User: A tyrosine on a helix near the N-terminus stands out at the binding site of my target, the UPF0102 protein EV647_7403 from Actinomycetes.

The target sequence is: MRTRNTVGRYGEDLAARYLSTHGFAVLERNWRCEFGEIDIVAREGDTLVVCEVKTRRGLNYGSPLESITYRKLATLRRLAGRWLQTHQLRPAEIRIDVISVLFDHNTPPTVDHVRGAI

The starting nanobody is: EVQLVESGGGLVQPGGSLRLSCAASGFNFDDDPMSWVRQAPGKGLEWVAVITSDSDFIDYVDSVKGRFTISRDNAKKSLYLQMNSLRAEDTAVYYCARILIRIPGSNDYFDVRGQGTLVTVSS

Backbone model:
Amino acid sequence: MRTRNTVGRYGEDLAARYLSTHGFAVLERNWRCEFGEIDIVAREGDTLVVCEVKTRRGLNYGSPLESITYRKLATLRRLAGRWLQTHQLRPAEIRIDVISVLFDHNTPPTVDHVRGAI
Amino acid sequence: EVQLVESGGGLVQPGGSLRLSCAASGFNFDDDPMSWVRQAPGKGLEWVAVITSDSDFIDYVDSVKGRFTISRDNAKKSLYLQMNSLRAEDTAVYYCARILIRIPGSNDYFDVRGQGTLVTVSS
Repeated sequence: MRTRNTVGRYGEDLAARYLSTHGFAVLERNWRCEFGEIDIVAREGDTLVVCEVKTRRGLNYGSPLESITYRKLATLRRLAGRWLQTHQLRPAEIRIDVISVLFDHNTPPTVDHVRGAI
Repeated sequence: EVQLVESGGGLVQPGGSLRLSCAASGFNFDDDPMSWVRQAPGKGLEWVAVITSDSDFIDYVDSVKGRFTISRDNAKKSLYLQMNSLRAEDTAVYYCARILIRIPGSNDYFDVRGQGTLVTVSS
């Protein structure tokens, strides 16, 4: 049974709409297999883009965007491969992106998109 | 075509109440989070409130917390803002918007907003 916190769900909705208005086609959300989950699968031209969405509340003065660990990157690459095995798509490139969504009560949510997390 | 039409603005005394409405058409309103934003005379846009598609996450700018209530009726494709205990500083044109975010290094961004409804709070 999948349970999402409401702030995280809102952050994913914002990320998906952001991508859709910035040249991406969102293909899948919250896709799951035996190896884990992908938050968003999207396409930019011939590139398949696996997006990890990180949602936070409050200000972060030191680091607005945290690096994905090598272990997490390896997992996301495996998930991308599994997704492709079950879909009819032959992208020229696979890329992992991170979308950070930061909520603050006094400003609109900040969406920071890091293309190519490696 | 995507349209958002606000209504319910007007002149009200401090301490009074107004209810704003936003009628949506041309898109699947049920799928998107919605926001209210406002623009005071001579000022930039200020975020006021946000509500998710199923109303399970709601948030407000600090200056209106406890006074304003955002709600939606997905069957009627409508967004609402109940404004109580109004103050002169709430005077603004109020807009409903689909998606309001900030992108670092850019101005605030939203993909669709209405034409606005004027709220004037004055003695």

How do they meet?

Reply: All structures and binding effects here are computed predictions, not laboratory measurements. That tyrosine, target Tyr10, sits among binder Pro33, Val50, Thr52 and Phe57, while binder aspartates pair with nearby target arginines. The binder's CDR3 loop covers target Leu14 and Tyr18 and hydrogen-bonds along the edge of a strand. This design is the current lead.

User: What happens if the binder changes aspartate 31 to glutamate, asparagine 107 to proline and aspartate 108 to glutamate?

Reply: Predicted binding is essentially unchanged, so the lead stays. Positions 31 and 107 make no lasting target contact before or after, and Glu108 only grazes target Pro108, where the aspartate rests. These side chains seem peripheral.

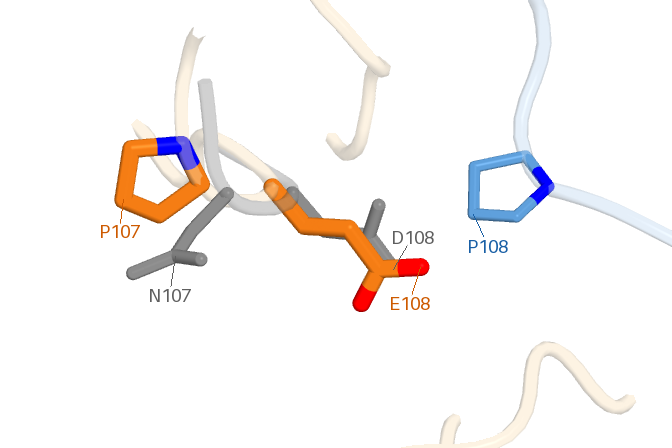
Aspartate 108 to glutamate and asparagine 107 to proline near target Pro108, with old side chains gray, new ones orange and target residues blue. In every panel, a dashed line is a polar contact in that particular model; the text counts only contacts that most of the models share.

User: What about aspartate 54 to tryptophan, isoleucine 101 to tryptophan and arginine 102 to phenylalanine?

Reply: Predicted affinity is far lower, and the candidate has no reliable placement. In the lead, Asp54 forms a salt bridge with target Arg9, and Ile101 fits among target Leu14, Tyr18 and Val111. Excess bulk could be responsible.

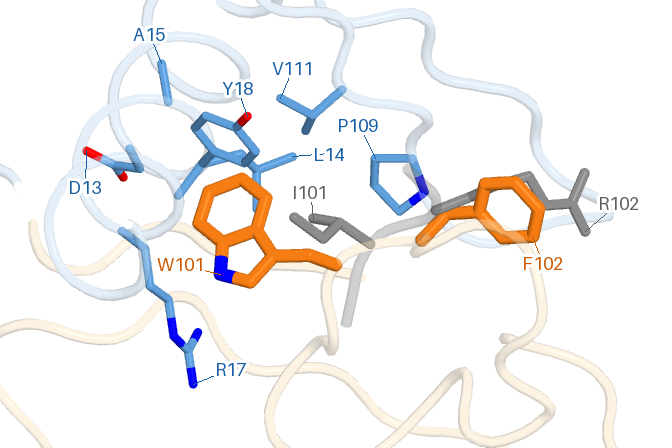
Isoleucine 101 to tryptophan and arginine 102 to phenylalanine, with target Leu14, Tyr18 and Val111.

User: And proline 33 to lysine, aspartate 56 to glutamine and proline 104 to arginine?

Reply: This candidate comes out far behind in the prediction, its position uncertain. It gives up Pro33's ring against target Tyr10 and Asp56's bridge to target Arg9, and replaces the proline touching target Thr110 and Asp112. No single substitution can be blamed.

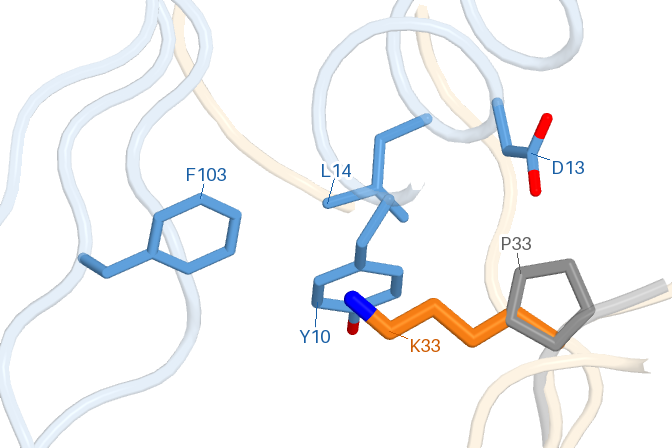
Proline 33 to lysine, overlaid on the lead's pose beside target Tyr10 and Asp13.

User: How do phenylalanine 57 to leucine, aspartate 59 to arginine, leucine 100 to asparagine and arginine 102 to isoleucine fare?

Reply: Predicted binding is greatly reduced, and the new contacts are unclear. Binder Asp59 pairs with target Arg57, so an arginine there may be repelled. Packing against target Tyr10 and Pro108 may also suffer without binder Phe57 and Leu100.

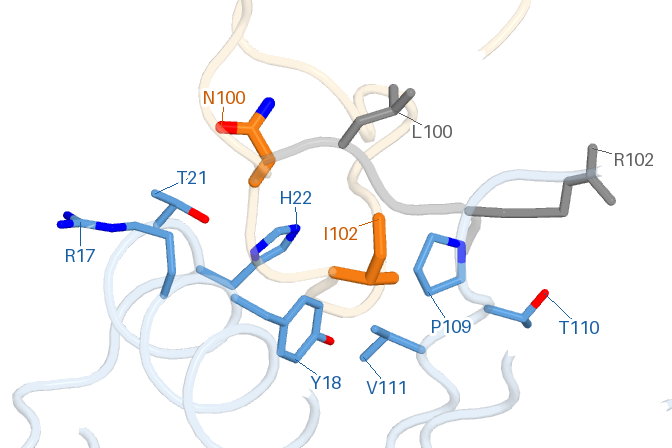
Arginine 102 to isoleucine and leucine 100 to asparagine on the lead's pose, with target Pro109 and Val111.

User: Take aspartate 56 to histidine, arginine 98 to lysine, arginine 102 to isoleucine and proline 104 to asparagine.

Reply: Predicted affinity decreases sharply, with no dependable arrangement. The acid facing target Arg9 from position 56 disappears, while lysine retains a positive charge that could repel target Arg17. The other substitutions fall along the target's strand, with unknown individual effects.

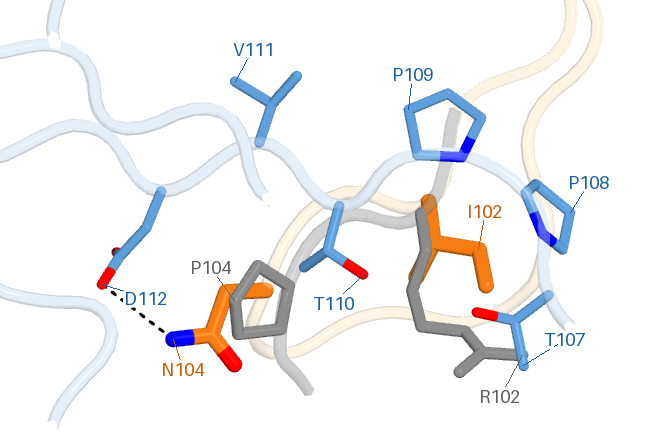
Arginine 102 to isoleucine and proline 104 to asparagine along target Thr107 through Asp112.

User: What of proline 33 to isoleucine, valine 50 to isoleucine, isoleucine 101 to valine and isoleucine 103 to tyrosine?

Reply: The candidate scores far below the lead and cannot be placed with confidence. The first two positions touch target Tyr10 in the lead, the others target Tyr18. Since the replacements remain largely hydrophobic, shape probably matters too.

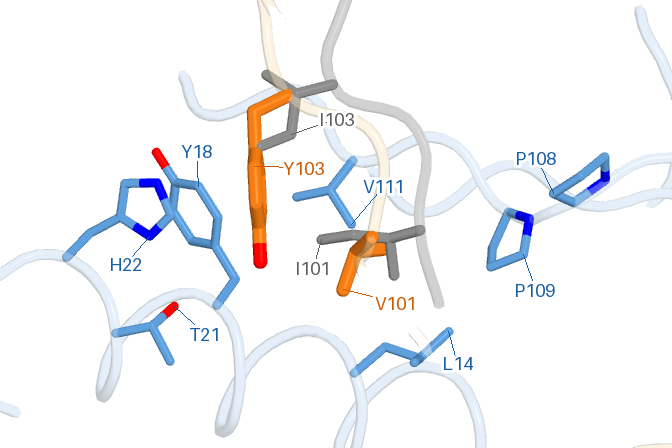
Isoleucine 101 to valine and isoleucine 103 to tyrosine near target Leu14 and Tyr18.

User: And aspartate 32 to glycine, proline 33 to leucine, aspartate 54 to serine and isoleucine 103 to methionine?

Reply: Predicted affinity is much lower, without a trustworthy complex. The acids pairing with target Arg17 and Arg9 from positions 32 and 54 vanish along with the proline against target Tyr10, plausibly loosening the hold on the helix.

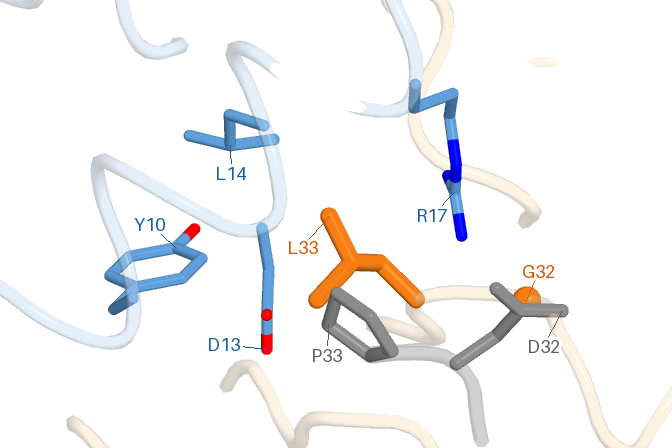
Proline 33 to leucine and aspartate 32 to glycine, with target Tyr10 and Arg17.

User: What follows from valine 50 to leucine, aspartate 59 to threonine and arginine 98 to tyrosine?

Reply: Predicted binding is strongly reduced, and the geometry is unresolved. Removing the positive charge near target Arg17 might be outweighed by crowding target Tyr10 with leucine or losing Asp59's bridge to target Arg57.

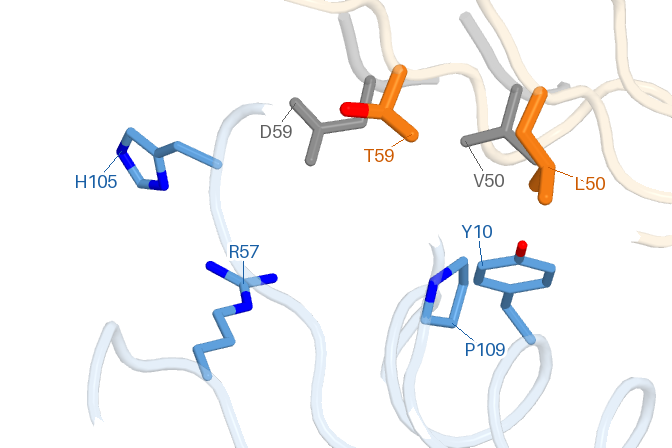
Valine 50 to leucine and aspartate 59 to threonine beside target Tyr10, Arg57 and His105.

User: Consider threonine 52 to arginine, aspartate 59 to serine, arginine 102 to leucine and aspartate 111 to tyrosine.

Reply: That set comes out far behind in the prediction, with no settled orientation. Compact Thr52 lies against target Tyr10, where a long, charged arginine may fit poorly, and serine cannot replace the salt bridge to target Arg57.

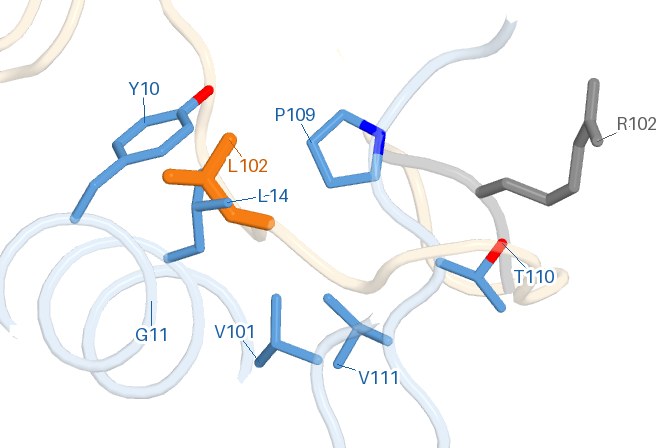
Arginine 102 to leucine, superimposed on the lead's pose near target Pro109, Thr110 and Val111.

User: How about arginine 98 to glutamate with isoleucine 101 to methionine?

Reply: Predicted affinity decreases. Glu98 turns a like-charge encounter with target Arg17 into a salt bridge, but Met101 loses target Leu14 while keeping Tyr18 and Val111. Packing against target Thr21 and His22 also goes, and these losses apparently outweigh the new pairing.

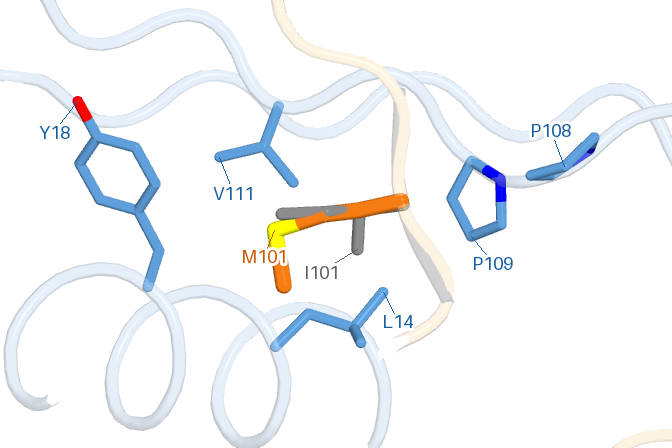
Isoleucine 101 to methionine among target Leu14, Tyr18 and Val111.

User: And aspartate 32 to glutamate with tyrosine 109 to asparagine?

Reply: The pair scores far below the lead, with no credible placement. Glutamate's extra length may disturb the bridge to target Arg17, while asparagine may be too short to reach target Thr21 and His22 as Tyr109 does.

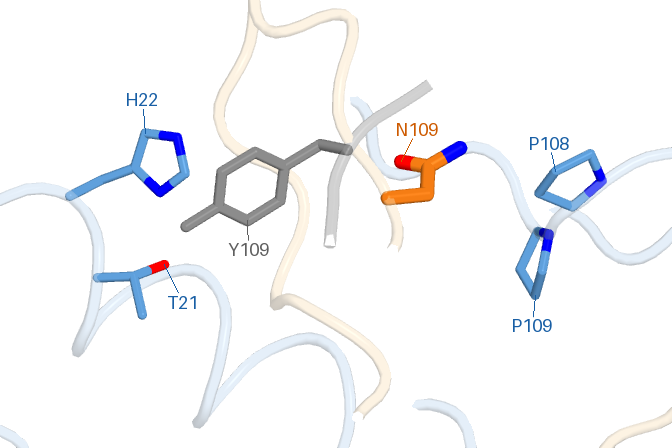
Tyrosine 109 to asparagine, laid onto the lead's pose beside target Thr21 and His22.

User: What about proline 33 to glutamate, isoleucine 99 to proline, leucine 100 to glycine and isoleucine 103 to valine?

Reply: Predicted binding is greatly reduced, leaving no clear pose. Glutamate puts an acid where Pro33 touches target Asp13, which may repel it. Proline and glycine could also reshape the CDR3 stretch that rests on target Leu14, Arg17 and Pro108.

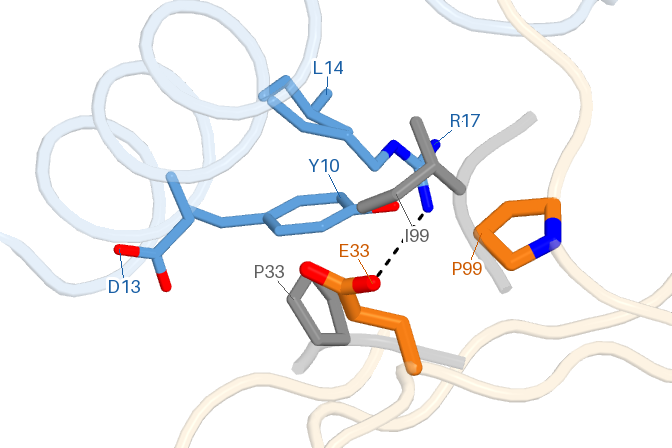
Proline 33 to glutamate and isoleucine 99 to proline, with target Tyr10, Asp13, Leu14 and Arg17.

User: What does aspartate 32 to glutamine with arginine 102 to leucine do?

Reply: Predicted affinity is far lower, and the interface is undetermined. Glutamine lacks the charge to pair with target Arg17. Binder Arg102 bonds to target Pro109 and Val111 through its backbone, which leucine could also do, so those bonds alone offer no explanation.

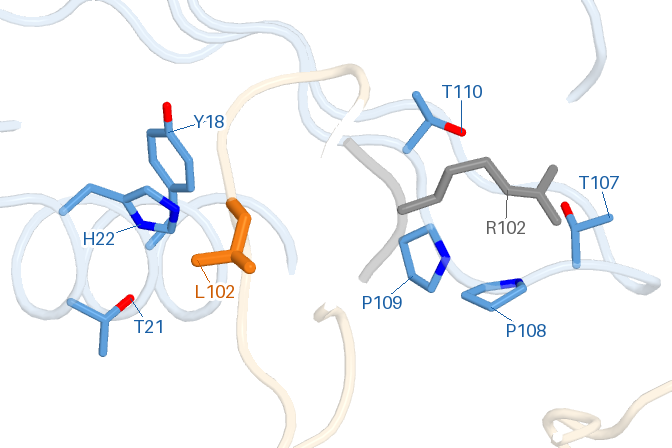
Arginine 102 to leucine, overlaid on the lead's pose near target Pro108, Pro109 and Thr110.

User: And tyrosine 109 to arginine with aspartate 111 to leucine?

Reply: Predicted affinity is lower. Binder Tyr109 hydrogen-bonds to target Thr21 and leans on target His22, whereas arginine finds no lasting partner. Leu111 only brushes target Thr21, so this edge of the interface probably loosens.

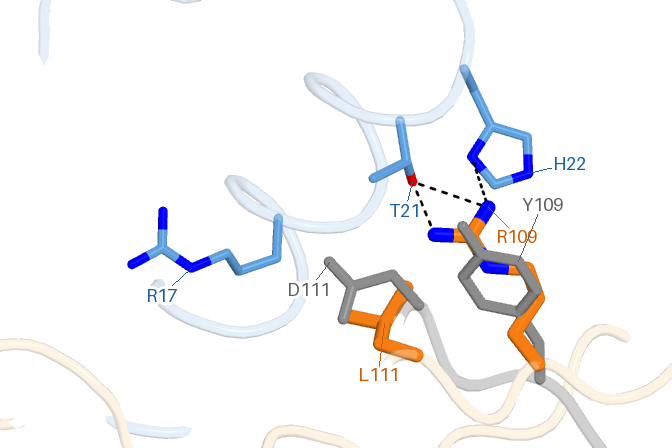
Tyrosine 109 to arginine and aspartate 111 to leucine near target Arg17, Thr21 and His22.

User: How do aspartate 31 to glutamate, isoleucine 99 to serine and proline 104 to arginine fare?

Reply: Predicted binding is improved, and this candidate becomes the current lead. Arg104 adds a salt bridge to target Asp112 and a backbone hydrogen bond to target Val111, plausibly through the amide hydrogen that proline lacks. Glu31 grazes target Asp13, and Ser99 keeps target Arg17 but loses Leu14. Some packing against target Thr21, His22 and Thr110 also goes. Arg104 is the likeliest contributor, though it is never tested alone and does not rescue the earlier candidate carrying it.

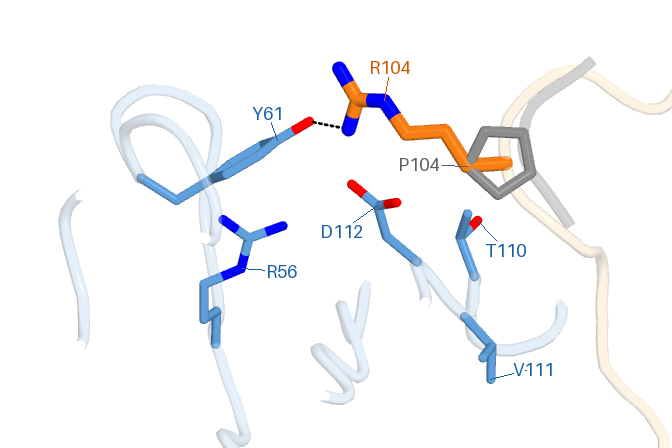
Proline 104 to arginine beside target Thr110, Val111 and Asp112.

User: What of isoleucine 101 to phenylalanine with phenylalanine 110 to glutamate?

Reply: Predicted affinity increases, and both substitutions are carried forward. Phe101 lies against target Tyr18 and Val111, though no longer Leu14. Glu110 makes a faint new contact with target His22, and binder Arg104 now meets target Thr110. An aromatic ring may suit this hydrophobic patch, but the two effects cannot be separated.

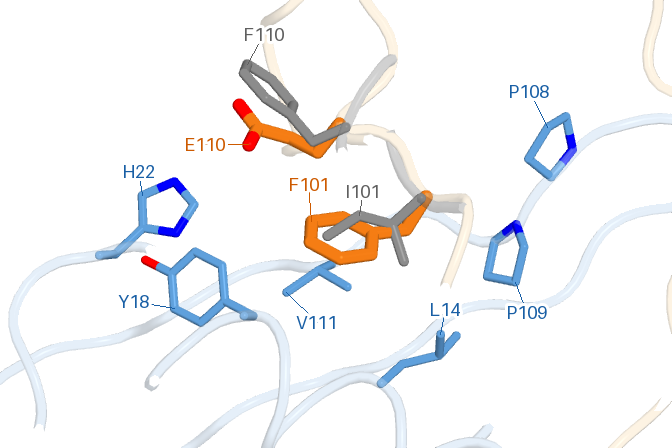
Isoleucine 101 to phenylalanine and phenylalanine 110 to glutamate, with target Tyr18, His22 and Val111.

User: Consider arginine 102 to asparagine, arginine 104 to histidine and tyrosine 109 to methionine.

Reply: Predicted binding is about unchanged, so the current lead stays. The bridge to target Asp112 and binder Ile103's packing disappear, while binder Glu110 gains a hydrogen bond to target Thr21. Met109 still covers target Pro108. The backbone bonds to target Pro109 and Val111 persist, suggesting they matter more than either arginine's charge.

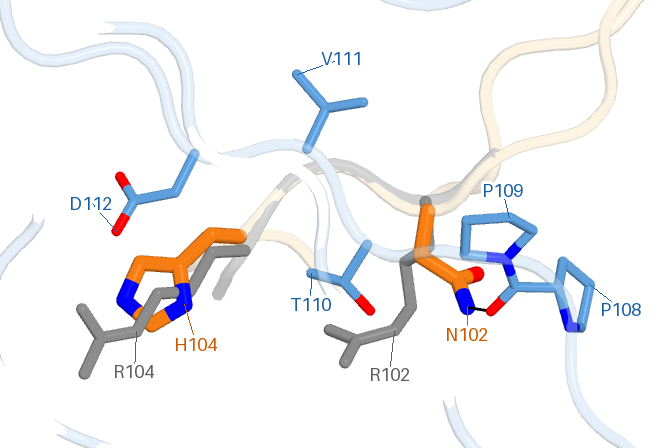
Arginine 104 to histidine and arginine 102 to asparagine along target Pro108 through Asp112.

User: And serine 53 to alanine, aspartate 54 to glutamine, phenylalanine 57 to tyrosine and aspartate 111 to glycine?

Reply: This candidate comes out ahead in the prediction and becomes the current lead. Tyr57 touches target Thr6, Val7 and Tyr10, where the previous lead's phenylalanine reaches only the latter two. Ala53, Gln54 and Gly111 make no persistent contact, so the bridge from position 54 to target Arg9 seems dispensable. Tyrosine's broader packing may help, though no candidate isolates it.

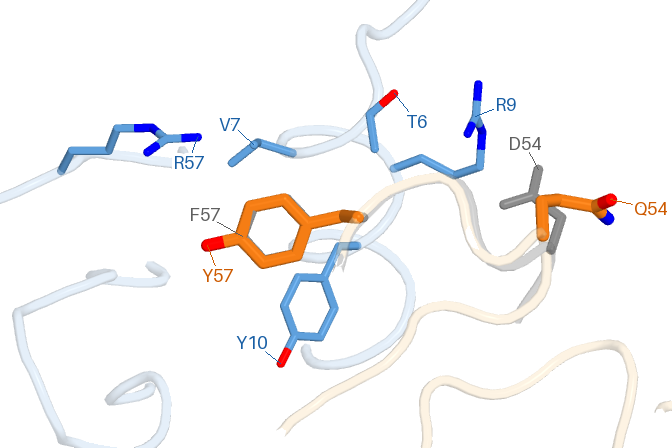
Phenylalanine 57 to tyrosine and aspartate 54 to glutamine near target Thr6, Val7, Arg9 and Tyr10.

User: Which design is best overall, and what does this target want?

Reply: That last candidate is best, with predicted affinity far higher than the starting nanobody's.

Its sequence is: EVQLVESGGGLVQPGGSLRLSCAASGFNFDEDPMSWVRQAPGKGLEWVAVITAQSDYIDYVDSVKGRFTISRDNAKKSLYLQMNSLRAEDTAVYYCARSLFRIRGSNDYEGVRGQGTLVTVSS

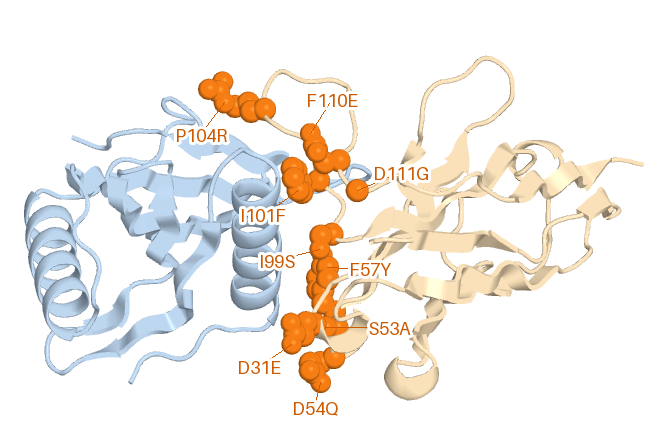
The whole final complex, with the target pale blue, the binder pale orange and side chains that differ from the start as orange spheres.

The predictions favor compact binder residues at 33, 50 and 52 and an aromatic ring at 57 around target Tyr10, with binder Asp56 facing target Arg9. In CDR3, they favor hydrophobic Phe101 and Ile103 against target Tyr18, and backbone pairing from 102 and 104 to the target's strand, where arginine at 104 also reaches target Asp112. Binder Trp47, Asp62 and Leu100 hold the target loop from His105 to Pro108.

They disfavor candidates that replace binder Asp32, Pro33, Asp56 or Asp59, enlarge 50 or 52, or put a hydrophobic side chain at 102. Those substitutions all come in combinations, so each warning is an inference.